Mutating a nanobody against a DUF2087 domain-containing protein

The target is a DUF2087 domain-containing protein from Actinomycetota.

Target sequence: MTEIPVNRAKRRLVLERLAQEFEPGLRYDERTVNAVLQLFHADHATLRRYLVDEGLLTRAEGVYWRTGGRVGPPAGSYE

Starting nanobody, numbered sequentially rather than by an antibody scheme: QVQLVESGGGSVQAGGSLRLSCAASGNISSSYLLGWFRQAPGKEREGVAALKSLLDYTYYADSVKGRFTVSLDNAKNTVYLQMNSLKPEDTALYYCAARSALGLYGLTRPSSYKYWGQGTQVTVSA

Predicted complex (target, then binder):
């Protein structure tokens, strides 16, 4: 992925794919979230904010966890 | 192609320690997800620990957190599981597993891992 889509619906699909990198039931610190997202795009802070704003991740006190998206197939097909 | 060979299993009394080794042959890079799973009789295989060195990331199941440590020796291409304060409920066949992965998807899911060792038995007596 080289650009974050401007269209919200297309962006949501990308974000749902990225959310698959985070397993429901696990907790991740912000450093780990950033490190994972950096594998897909340099602007990991923007991706992280979108994931929270779209309800795919929830955060509290520097800890993130999955709250949305599918429990399903592996990521990696959107490159 | 990756081949994984576990060793270091055995019998110990509760409270004891064991170190499992998983020697990898083939092309392992820092981007691989490397995991330890275990399966007790009558139970499903469950994730115990995992690491991905590219991300400086380790995972532990709640039941082993604070007692088990996963590590990688890059020079020896070997993954270790140090198991301290062992309990009878840790008795299981322990498997090393690996997959090439971009991120962390499938971290605790056995079906997500491509390469598996044959397993090494750990038996902890009361």

All structures and binding effects here are computed rather than measured, and reflect how a structure prediction model rates each interface.

Round 1 makes Tyr57→Ile, Gly103→Lys and Arg109→Met in the nanobody, and computed binding goes down sharply. Tyr57 in CDR2 rests against target Tyr28 and Thr32, while the two CDR3 residues only graze the target. The variant cannot be placed reliably, so its contacts are unknown, but losing an aromatic face or crowding the glycine's spot could be responsible. The starting sequence remains the working design.

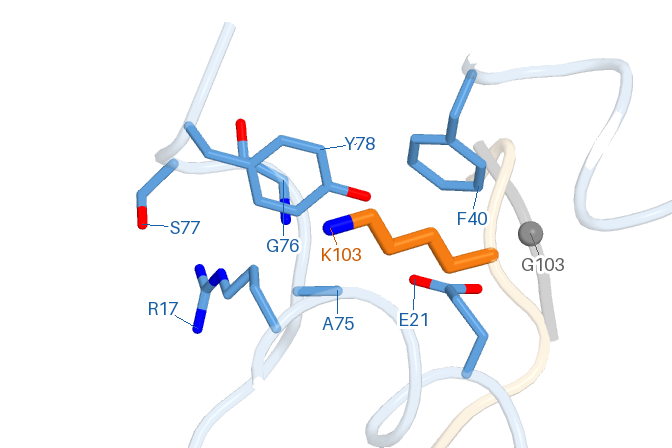
Gly103→Lys overlaid on the earlier pose near target Arg17, Glu21 and Phe40, with the old residue gray, the new one orange and target residues blue. In every panel, a dashed line is a polar contact in that particular model; some don't hold up in repeat predictions, and the text doesn't count them.

Round 2, Leu55→Pro with Leu104→Pro, scores far below the working design. Both leucines touch target Val36, and Leu55 also covers target Ala35 and Leu39. Their backbones hydrogen-bond to target Arg31 and Glu21, respectively. No dependable binding mode remains, plausibly because proline offers less hydrophobic reach, restricts the backbone and has no amide hydrogen.

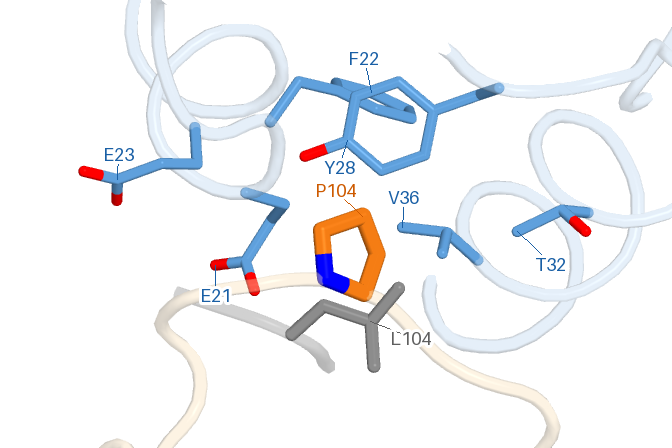
Leu104→Pro beside target Glu21, Phe22 and Val36.

With Leu55→Arg and Tyr105→Gly in round 3, predicted affinity falls steeply. Binder Tyr105 lies against target Gln20, Glu21, Pro73 and Pro74, with hydrogen bonds to Glu21 and the backbone of Gly72. Glycine removes that ring, while arginine brings a charge to Leu55's nonpolar patch. Either could explain why the modelled complex becomes uncertain.

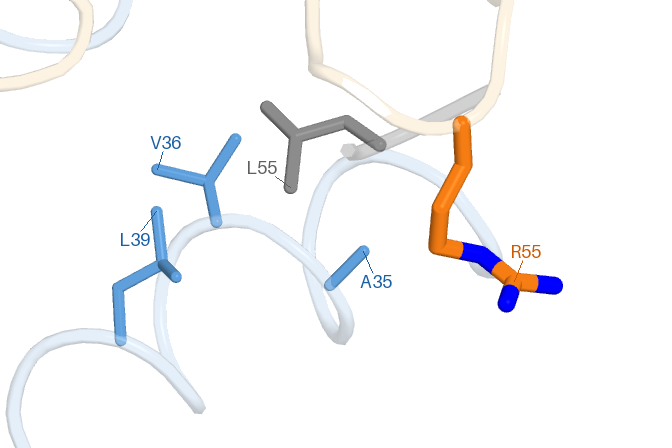
Leu55→Arg overlaid on the earlier pose, with target Ala35, Val36 and Leu39.

Round 4 combines Tyr57→Pro, Leu104→Gln and Arg109→Thr, and comes out far behind in the prediction. There is no trustworthy structure to inspect. The ring against target Tyr28 and Thr32 is gone, and a polar amide is probably a poorer partner than leucine for target Val36.

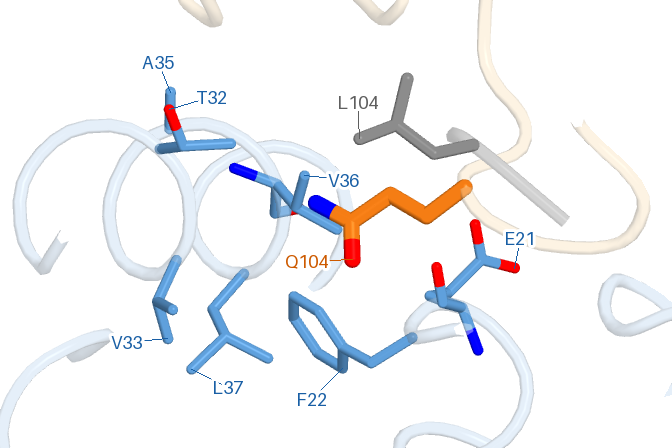
Leu104→Gln on the earlier pose, near target Glu21, Thr32 and Val36.

Asp56→Trp and Gly103→Tyr make round 5 much inferior by the score. Binder Asp56 hydrogen-bonds through its backbone to target Arg31, and Gly103 brushes target Glu21 and Leu39. Large rings may not fit in these places, though the variant's placement is too doubtful to confirm a clash.

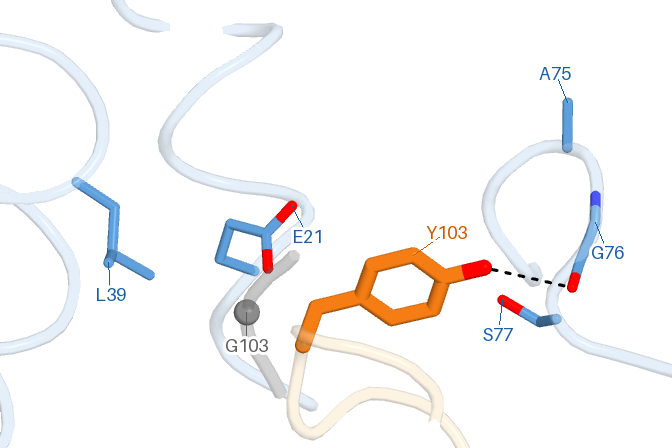
Gly103→Tyr with target Glu21, Leu39 and Ala75.

In round 6, Leu107→Gly and Thr108→Ala send computed binding down. Binder Thr108 packs against target Glu23 and hydrogen-bonds to it through both backbone and side chain, whereas alanine merely skims target Leu26. Gly107 loses the leucine's faint contacts with target Glu23 and Leu26. Binder Arg109 picks up a salt bridge to Glu23, apparently too little to compensate.

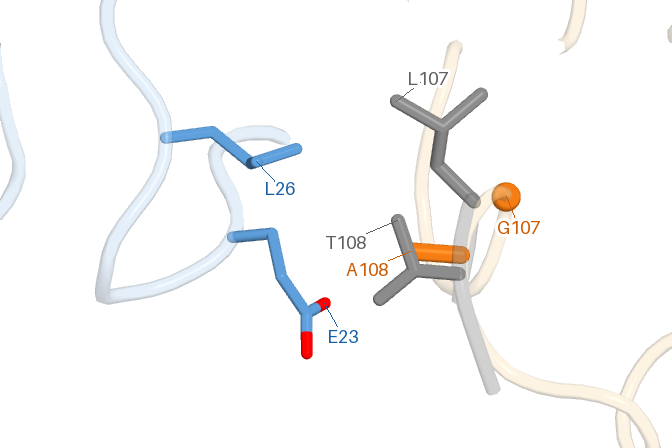
Thr108→Ala and Leu107→Gly beside target Glu23 and Leu26.

Round 7 tries Leu55→Tyr with Thr108→Arg, and predicted affinity falls a long way. The model finds no convincing arrangement. Tyrosine may be too large for the leucine's seat on target Ala35, Val36 and Leu39. Arginine complements target Glu23 in charge, but is unlikely to reproduce threonine's short-range hydrogen bonding.

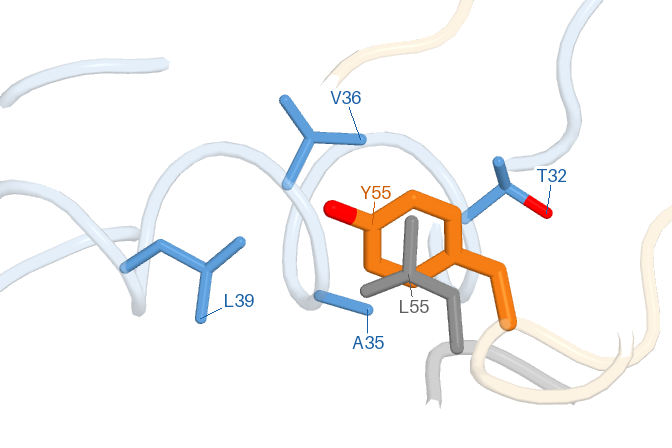
Leu55→Tyr with target Thr32, Ala35, Val36 and Leu39.

Round 8 brings Tyr57→Leu, Leu102→Phe and Leu107→Lys, which together score far below the working design, still the starting sequence. Binder Leu102 sits on target Leu39 and Phe40, where phenylalanine looks chemically reasonable. However, Tyr57 also loses its ring and position 107 gains a charge, and without a reliable complex the cause stays open.

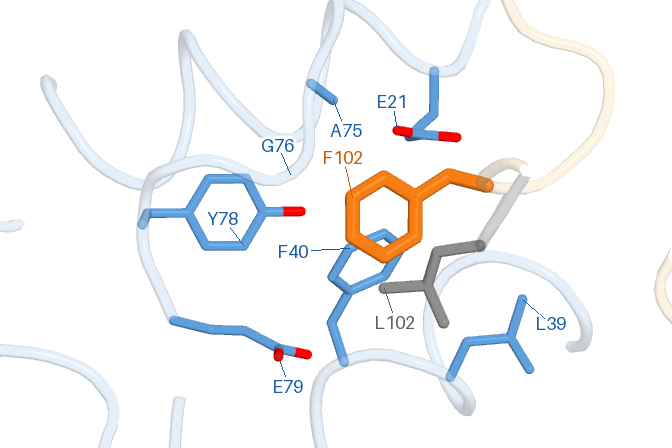
Leu102→Phe overlaid on the earlier pose, near target Glu21, Leu39 and Phe40.

Round 9 pairs Ser29→Asp with Leu102→Arg and comes out ahead in the prediction. Arg102 keeps the leucine's contact with target Phe40 and trades packing on target Leu39 for a hydrogen bond to its backbone. Arginine may suit this site because its long stem can pack while its tip reaches a carbonyl. Position 29 in CDR1 has no lasting target contact before or after, although an indirect contribution is possible. Both mutations enter the working design.

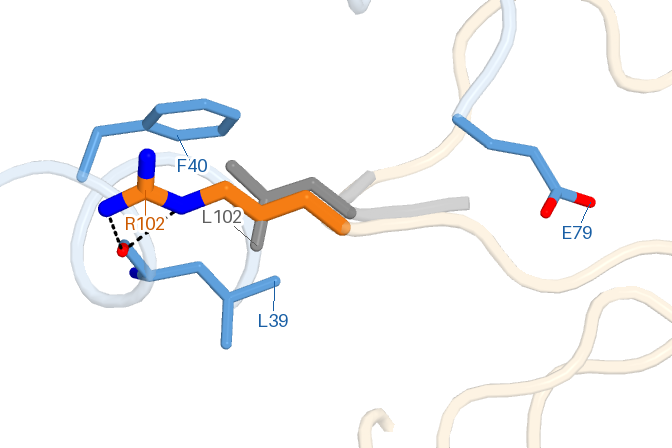
Leu102→Arg with target Leu39, Phe40 and Glu79.

Asp56→Asn and Arg109→Lys, in round 10, leave computed binding about level. Asn56 retains the hydrogen bond to target Arg31, as one might expect of a backbone interaction. Lys109 turns the arginine's glancing contacts into a salt bridge with target Glu23, a reminder that a new charge pair need not bring a net gain. Neither mutation is kept.

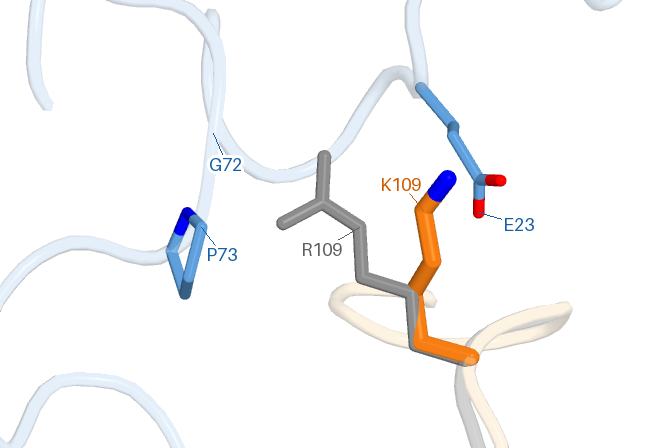
Arg109→Lys beside target Glu23, Gly72 and Pro73.

With Ala101→Pro and Tyr105→Arg in round 11, predicted affinity rises. Arg105 preserves the tyrosine's packing on target Gln20 and Pro74 and its backbone hydrogen bond to target Glu21, and now leans on Glu21 instead of Pro73. Binder Leu107 also gains a backbone hydrogen bond to target Glu23. A positive side chain probably suits this acidic stretch, and Pro101, which like the alanine makes no steady contact, might shape the loop. Both mutations are carried forward.

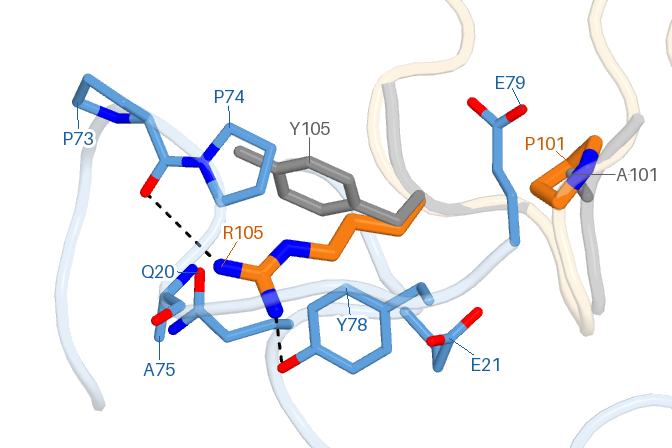
Tyr105→Arg and Ala101→Pro with target Gln20, Glu21, Pro73 and Pro74.

Round 12 introduces Tyr59→Asn, Arg105→Leu and Ser112→Glu, and is far inferior by the score. The nanobody no longer has a well-defined position on the target. Asparagine likely covers target Leu26 less well than Tyr59 does, and leucine lacks Arg105's charge beside target Glu21. Binder Ser112 has no regular contact to lose.

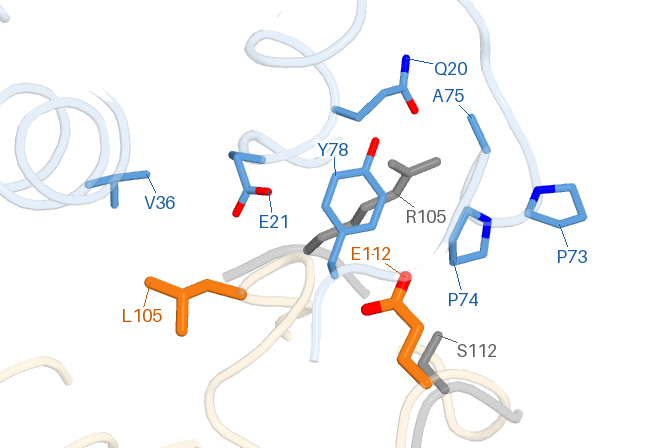
Arg105→Leu and Ser112→Glu on the earlier pose, with target Gln20, Glu21 and Pro74.

Round 13, with Arg99→Lys, Ser100→Gln and Ser111→Glu, scores above the working design. None of the new residues touches the target consistently, and Arg99's marginal contact with target Glu79 disappears. Meanwhile, binder Arg105 exchanges packing on target Glu21 for a salt bridge and adds a hydrogen bond to the backbone of target Arg17. This suggests an indirect adjustment of CDR3, though the contacts do not reveal which mutation causes it. All three join the working design.

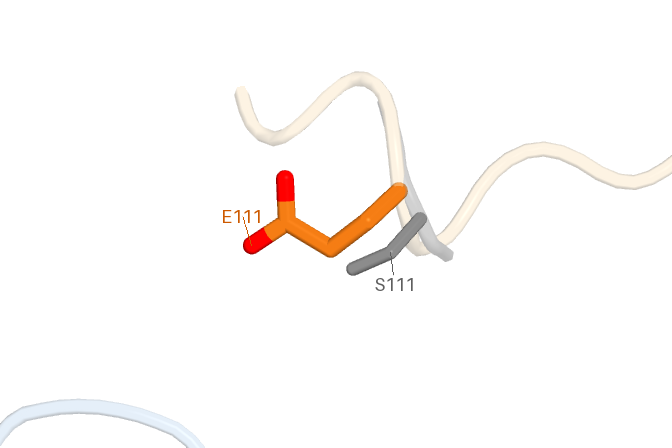
Ser111→Glu, with no target residue near enough to draw.

Tyr57→Glu, Pro101→Tyr and Gly103→Arg take computed binding far down in round 14. No credible complex emerges. Glutamate removes the ring resting on target Thr32, and replacing proline may loosen CDR3. Arginine may also lack room where Gly103 passes close to target Glu21, Leu39 and Phe40.

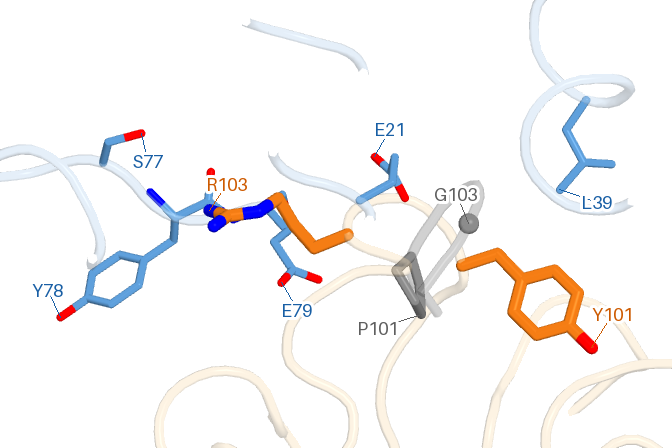
Pro101→Tyr and Gly103→Arg overlaid on the earlier pose, with target Glu21, Leu39 and Tyr78.

Round 15 makes Leu104→Met and Leu107→Trp, and lands far behind in the prediction. These leucines make backbone hydrogen bonds to target Glu21 and Glu23, respectively, and Leu104 also meets target Val36. Both replacements are hydrophobic, yet the binding geometry becomes unreliable, which hints that shape matters at one or both positions.

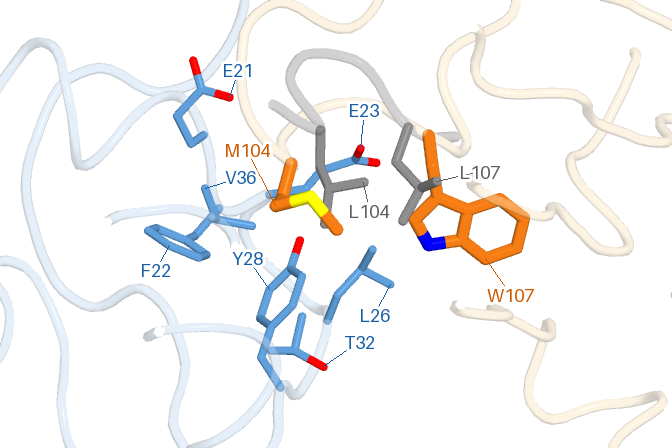
Leu104→Met and Leu107→Trp on the earlier pose, among target Glu21, Glu23, Leu26 and Val36.

For Gly106→Ser with Ser112→Asn in round 16, predicted affinity falls sharply. Binder Gly106 only grazes target Glu23, Ser112 has no stable contact, and the variant cannot be positioned with confidence, so contacts do not explain the result. The loop may need a backbone conformation that glycine adopts more easily.

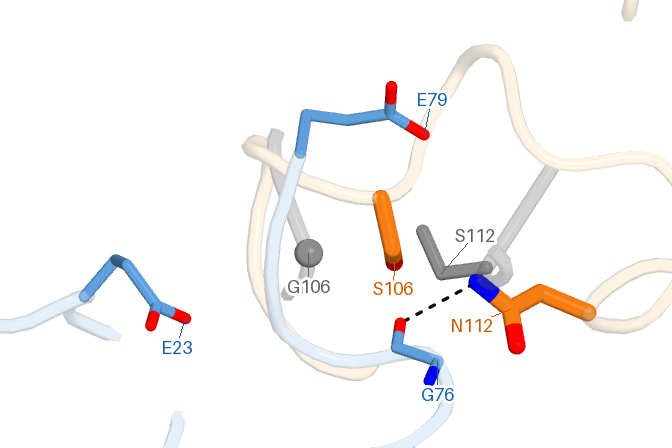
Gly106→Ser and Ser112→Asn with target Glu23, Gly76 and Glu79.

Round 17 combines Pro101→Tyr and Leu104→Lys, and scores far below the working design. Lysine would put a charge where Leu104 meets nonpolar target Val36, and tyrosine removes proline's restraint on the loop. Both explanations are tentative because the new contacts cannot be resolved, and neither mutation is kept.

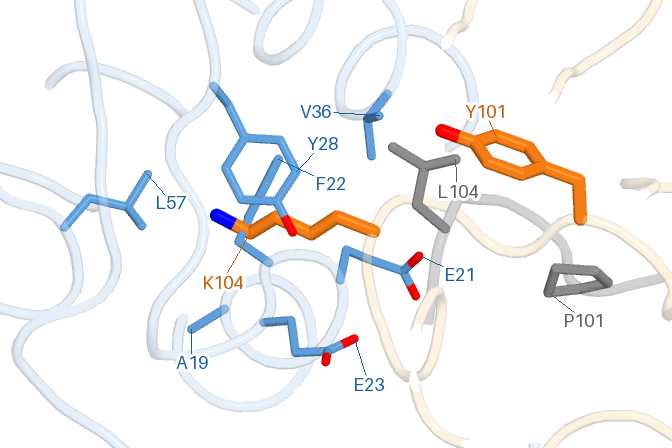
Leu104→Lys and Pro101→Tyr overlaid on the earlier pose, with target Glu21, Phe22 and Val36.

The best design overall is the one from round 13, carrying Ser29→Asp, Arg99→Lys, Ser100→Gln, Ala101→Pro, Leu102→Arg, Tyr105→Arg and Ser111→Glu. It comes out far ahead of the start in the prediction, with a confidently modelled interface.

Final sequence: QVQLVESGGGSVQAGGSLRLSCAASGNIDSSYLLGWFRQAPGKEREGVAALKSLLDYTYYADSVKGRFTVSLDNAKNTVYLQMNSLKPEDTALYYCAAKQPRGLRGLTRPESYKYWGQGTQVTVSA

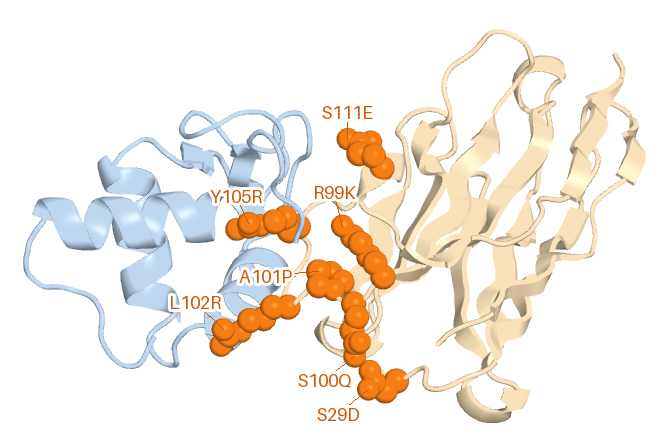
The whole final complex, with the target pale blue, the binder pale orange and the side chains that differ from the start as orange spheres.

Against this target, the predictions favor a hydrophobic center with polar contacts around it. Binder Leu55 and Leu104 cover the target helix bearing Ala35, Val36 and Leu39, while binder Tyr57 and Tyr59 rest on target Thr32 and Leu26. Arginine is favored at binder position 102, where it engages target Leu39 and Phe40, and at 105, where it reaches target Arg17, Gln20 and Glu21. The small hydroxyl side chain of binder Thr108 suits target Glu23. Backbone hydrogen bonds tie binder positions 55 and 56 to target Arg31, 104 and 105 to target Glu21, and 107 and 108 to target Glu23, so loop shape probably counts as much as side-chain chemistry.

The predictions favor keeping those central leucines, both CDR2 tyrosines, Thr108 and the glycines at 103 and 106. Variants with proline, polar groups or extra bulk at 55 or 104, or a large side chain at 103, all fare poorly. Conservative changes at 56 and 109 appear tolerated, and some CDR3 positions outside the interface offer room for improvement. Because every round changes several residues at once, these preferences are inferred from combinations, and no single mutation can claim the credit or the blame.